Scientist: The target is a non-canonical purine NTP pyrophosphatase from Chloroflexota, and the design is a 78-residue minibinder.

Target sequence: MNIHSNSKILLGTGNLAKQETLRWLLDGLSLRCFTPSDLGLTTVPDETGSTHLEIACQKALQWSATTSMLVIASDGGLTVPSLGDYWESRFTHRFAGQDASDEDRIKQLLELMNSFTGEDRKASWIESIAIADHDEVLTSWEITGADGLISNDPGEDTGMPGFWVFSIWFIPQFGKYYNQLTTSEKETINDHWGQLKRNVQAFFQKRSV

Starting design: MTFEERAREAQRFLKRNLPRFKGEERQELTDILQVIGRYLYGPRLSDRQLIAALRRYRAEFKSPAIKRITDDVLEILR

How does it sit?

Colleague: All structures and binding effects here are predictions, with no binder made or tested. The binder's second helix lies against the target's Leu16, Ala17, Glu20 and the loop around Met160. The binder's following loop reaches target Trp24 and Trp193, while its third helix faces Leu16 and Glu20.

Scientist: What does Y41N do, late in the second helix?

Colleague: The modelled interface deteriorates. Binder Tyr41 touches target Met160 and Tyr178 and hydrogen-bonds to Asp157. Asparagine trades that bond for one to Lys186 and adds Phe166, but probably covers this hydrophobic patch less well than a ring.

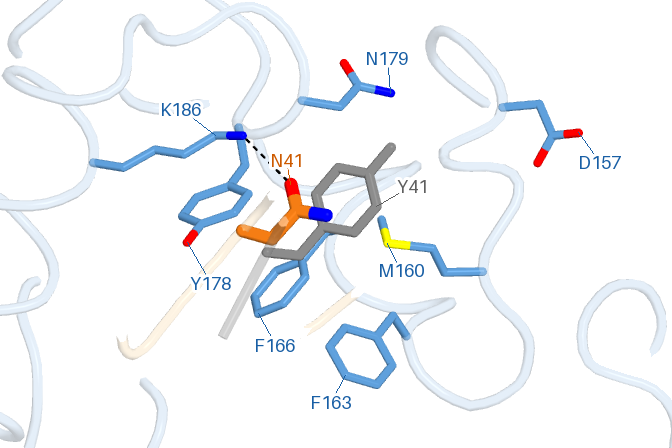
Y41N near target Asp157, Met160 and Tyr178, with the old side chain gray, the new one orange and target residues blue. Dashes in these pictures mark polar contacts in a single prediction; the text follows the consensus of the predictions, so the two can differ.

Scientist: And A53L, in the third helix?

Colleague: It is strongly disfavored by the calculation. Binder Ala53 rests against target Glu20, and with leucine no reliable placement emerges. There may be no room for more bulk.

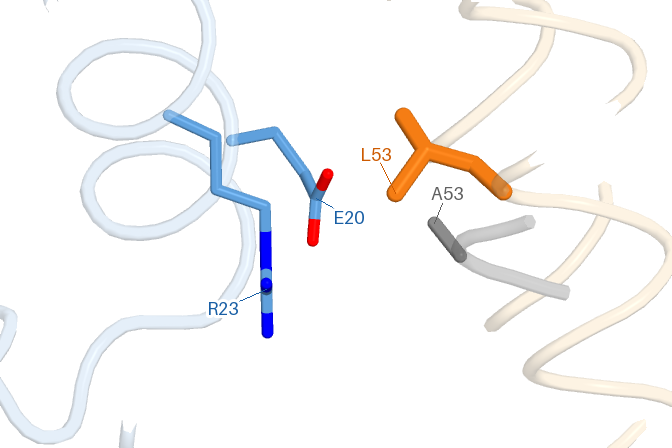
A53L beside target Glu20 and Arg23.

Scientist: How about E4D+Y41W?

Colleague: Predicted binding is about unchanged. In the binder's first helix, Asp4 loses glutamate's salt bridge to target Lys186. Binder Trp41 gives up the Asp157 bond but keeps Met160 and Tyr178 and adds Phe166, suggesting that another aromatic ring can serve.

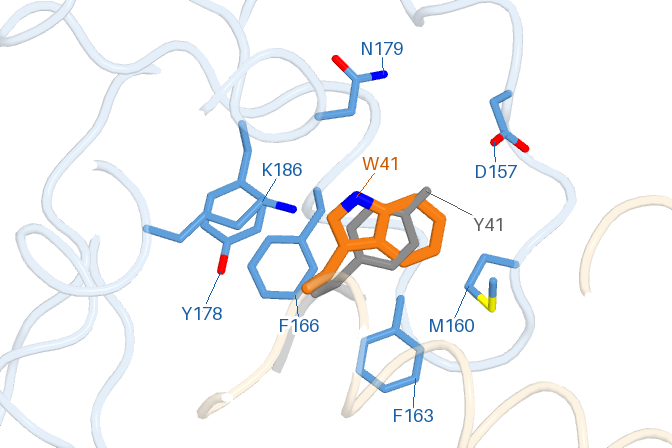
Y41W among target Met160, Phe166 and Tyr178.

Scientist: What about G37R+Y41F, both in the second helix?

Colleague: This candidate is expected to be a much weaker binder. Binder Gly37 only grazes target Met160 and Phe163, whereas arginine lies against both and forms a salt bridge with Asp157. Binder Phe41 keeps Tyr178 but loses Met160 and Asp157. Arginine may crowd the ring aside, though neither replacement is isolated.

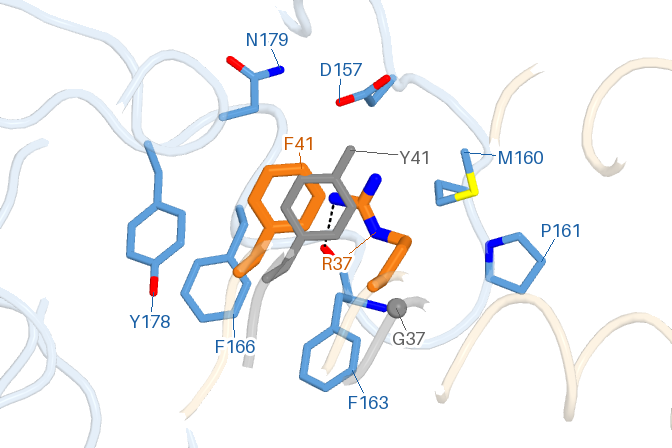
G37R+Y41F near target Asp157, Met160, Phe163 and Tyr178.

Scientist: And E4D alone?

Colleague: The calculation shows no real preference. The binder's shorter Asp4 again loses target Lys186 and just brushes Thr183, so that salt bridge seems dispensable. Y41W was therefore probably near neutral too. The starting design remains the best design so far.

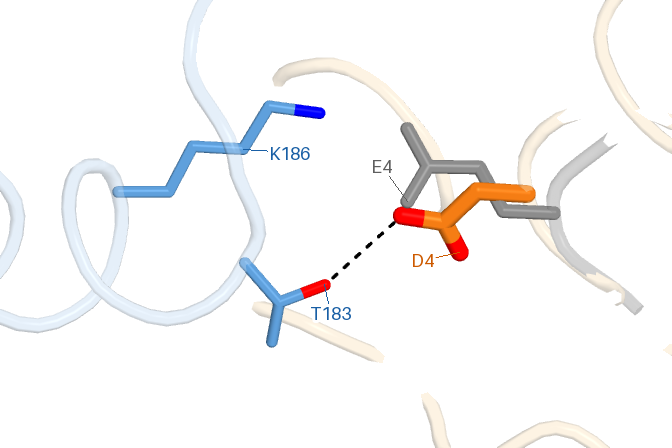
E4D near target Thr183 and Lys186.

Scientist: Then E4D+A53Q?

Colleague: The modelled interface deteriorates sharply, and the binder's position becomes uncertain. Since E4D alone is tolerated, glutamine in place of the small alanine against target Glu20 is the likely cause.

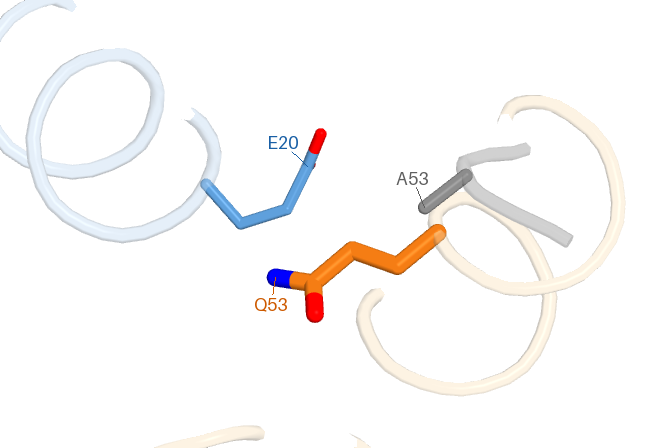
A53Q beside target Glu20.

Scientist: What happens with A53K?

Colleague: Much weaker binding is predicted. Lysine could in principle pair with target Glu20, but no trustworthy arrangement is found. With nonpolar, polar and charged replacements faring alike, size looks like the problem at binder position 53.

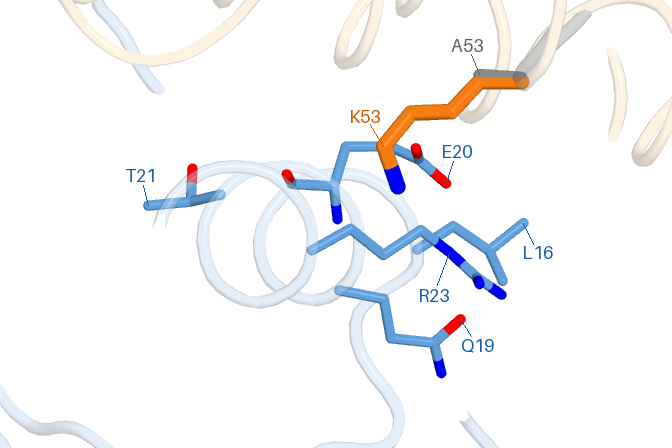
A53K, laid onto the earlier design's pose, near target Glu20 and Arg23.

Scientist: And R44L, in the binder's loop?

Colleague: It is favored by the calculation and becomes the best design so far. Binder Arg44 has a salt bridge to target Glu187 and a backbone hydrogen bond to Trp24. Leucine instead nestles against Trp24 and Trp193. Covering those rings plausibly gains more than the ion pair provides.

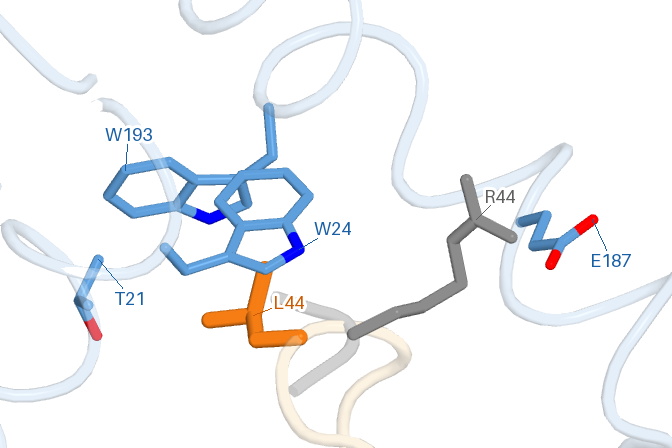
R44L with target Trp24, Glu187 and Trp193.

Scientist: On that background, what about Q34H+L45A?

Colleague: The pair is heavily disfavored. In the binder's second helix, His34 keeps glutamine's contact with target Pro161 but loses Phe163. In its loop, Ala45 loses leucine's contact with Glu20 and hardly reaches Trp24. Binder Tyr41 also loses its backbone hydrogen bond to target Tyr178. A looser fit may explain it, but the two effects cannot be separated.

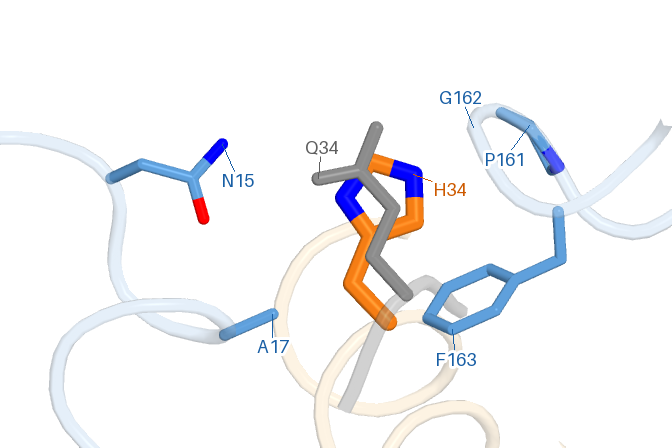
Q34H near target Pro161 and Phe163.

Scientist: How does R38L+Y41F fare?

Colleague: The modelled interface improves, so both join R44L in the best design so far. In the binder's second helix, Arg38 touches target Ala17 and Phe163, while leucine lies against Ala17 and Glu20. Binder Phe41 lacks the hydroxyl that bonds to Asp157, but retains Met160, Phe166 and the backbone bond to Tyr178. Nonpolar side chains may suit these surfaces, although neither replacement can take the credit alone.

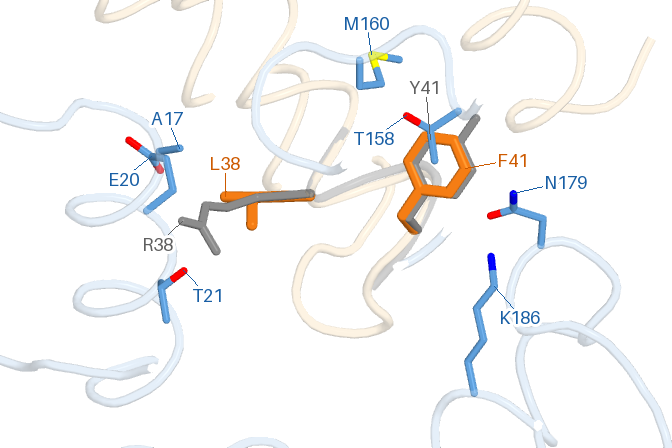
R38L+Y41F near target Ala17, Glu20, Thr158 and Met160.

Scientist: Next, G37P?

Colleague: That is expected to be a far weaker binder. Proline makes fuller contact than glycine with target Met160 and Phe163, but binder Phe41 loses Phe166. Proline lacks the amide hydrogen that a helix needs, so it may distort this stretch.

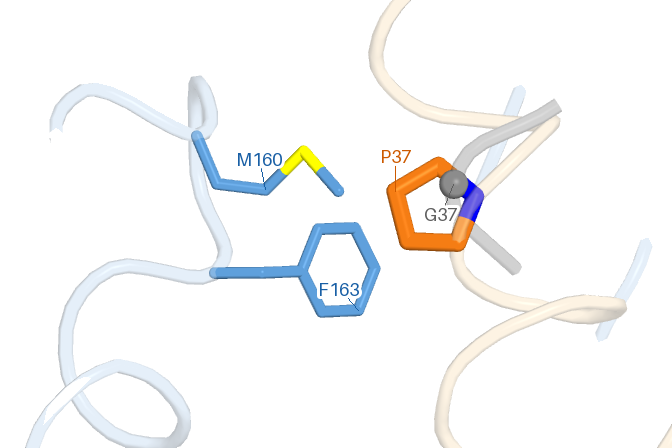
G37P beside target Met160 and Phe163.

Scientist: And F41T+A53R?

Colleague: The calculation strongly disfavors it and finds no dependable pose. The binder loses its ring beside target Met160 and gains a long side chain facing Glu20. Earlier candidates suggest that either could hurt.

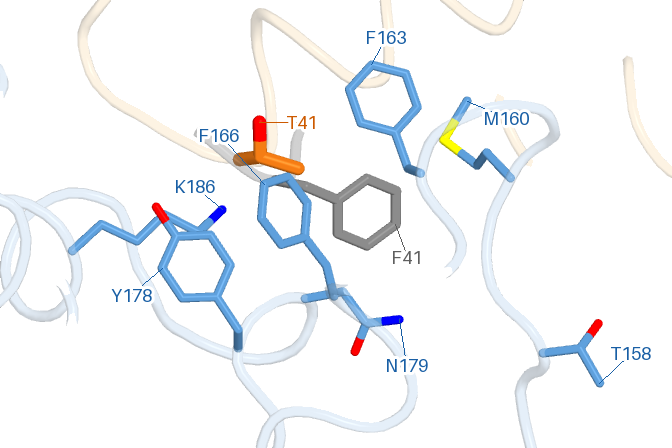
F41T near target Met160, Phe166 and Tyr178.

Scientist: What about G37A?

Colleague: The modelled interface holds about steady, and glycine stays. Alanine touches target Phe163, while binder Gln11, Thr30 and Val35 lose contacts elsewhere. A methyl group apparently fits, without net benefit.

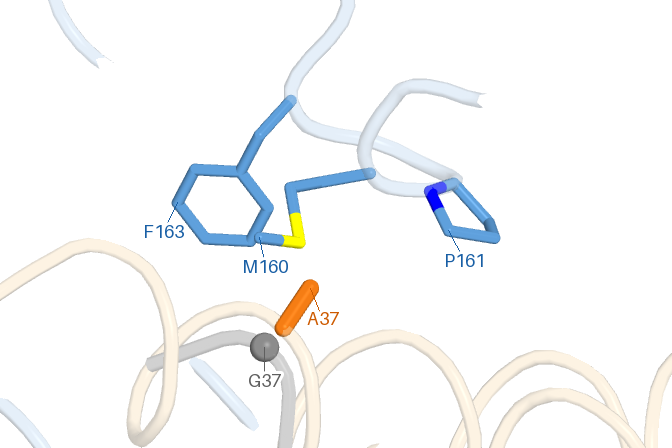
G37A near target Met160, Pro161 and Phe163.

Scientist: And G42W+A53Y?

Colleague: Predicted binding falls steeply. At the end of the binder's second helix, Gly42 only skims target Tyr178, whereas tryptophan reaches Trp125, Phe163, Phe166, His192 and Trp193. Binder Tyr53 still touches Glu20. These contacts don't explain the loss. Bulk at 53 is suspect, and Trp42's own effect is unknown.

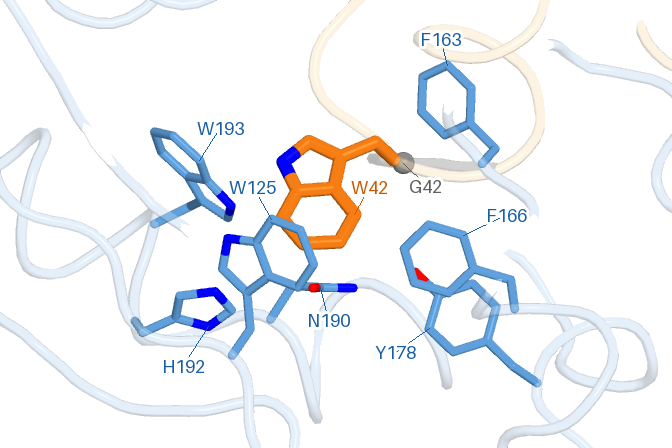
G42W among target Trp125, Phe163, Phe166 and Trp193.

Scientist: What does Y57V do, in the third helix?

Colleague: It is expected to be a stronger binder and is kept. Binder Tyr57 touches target Leu16 and Glu20, hydrogen-bonding to the former's backbone and to the latter. Valine retains only the nonpolar contact with Leu16. Meanwhile binder Gly42 gains a backbone hydrogen bond to target Asn190, binder Leu45 meets Trp24, and binder Glu60 meets Leu16. The smaller side chain may let the whole binder settle better.

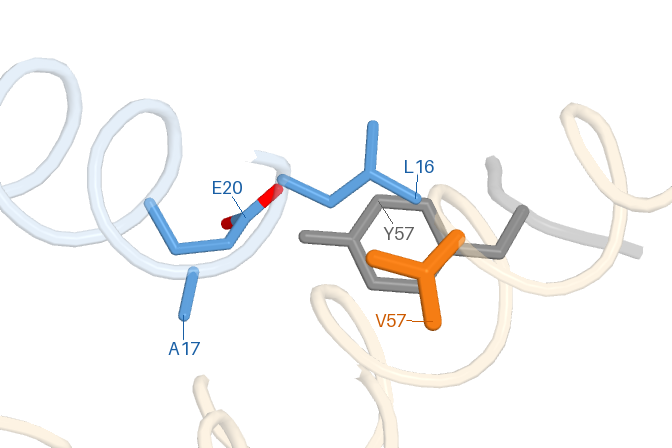
Y57V near target Leu16, Ala17 and Glu20.

Scientist: Which design comes out best overall?

Colleague: The one carrying R38L+Y41F+R44L+Y57V. It is strongly favored over the start, and its interface is predicted with confidence.

Final design: MTFEERAREAQRFLKRNLPRFKGEERQELTDILQVIGLYLFGPLLSDRQLIAALRRVRAEFKSPAIKRITDDVLEILR

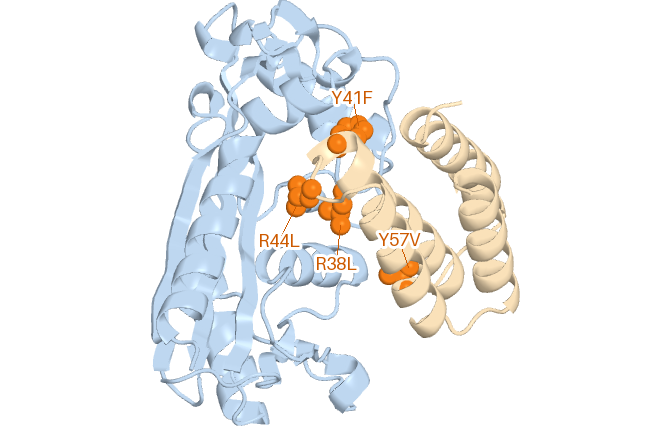
The final complex, with the target pale blue, the binder pale orange and side chains that differ from the start as orange spheres.

Scientist: So what does this target want from a binder?

Colleague: The predictions favor well-fitted nonpolar side chains: leucine at binder position 44 against target Trp24 and Trp193, an aromatic ring at 41 against Met160 and Tyr178, and compact valine at 57 against Leu16. Leucine at 38, beside Glu20, is favored together with Phe41. Backbone hydrogen bonds from binder residues 40 to 44 accompany this packing, and binder Arg56 keeps its salt bridge to target Glu20.

They also favor alanine at binder position 53 and glycine or alanine at 37. Avoid larger residues at 53, proline and probably arginine at 37, a small polar residue at 41, and the Q34H+L45A pair. Added contacts or salt bridges alone do not ensure stronger predicted binding.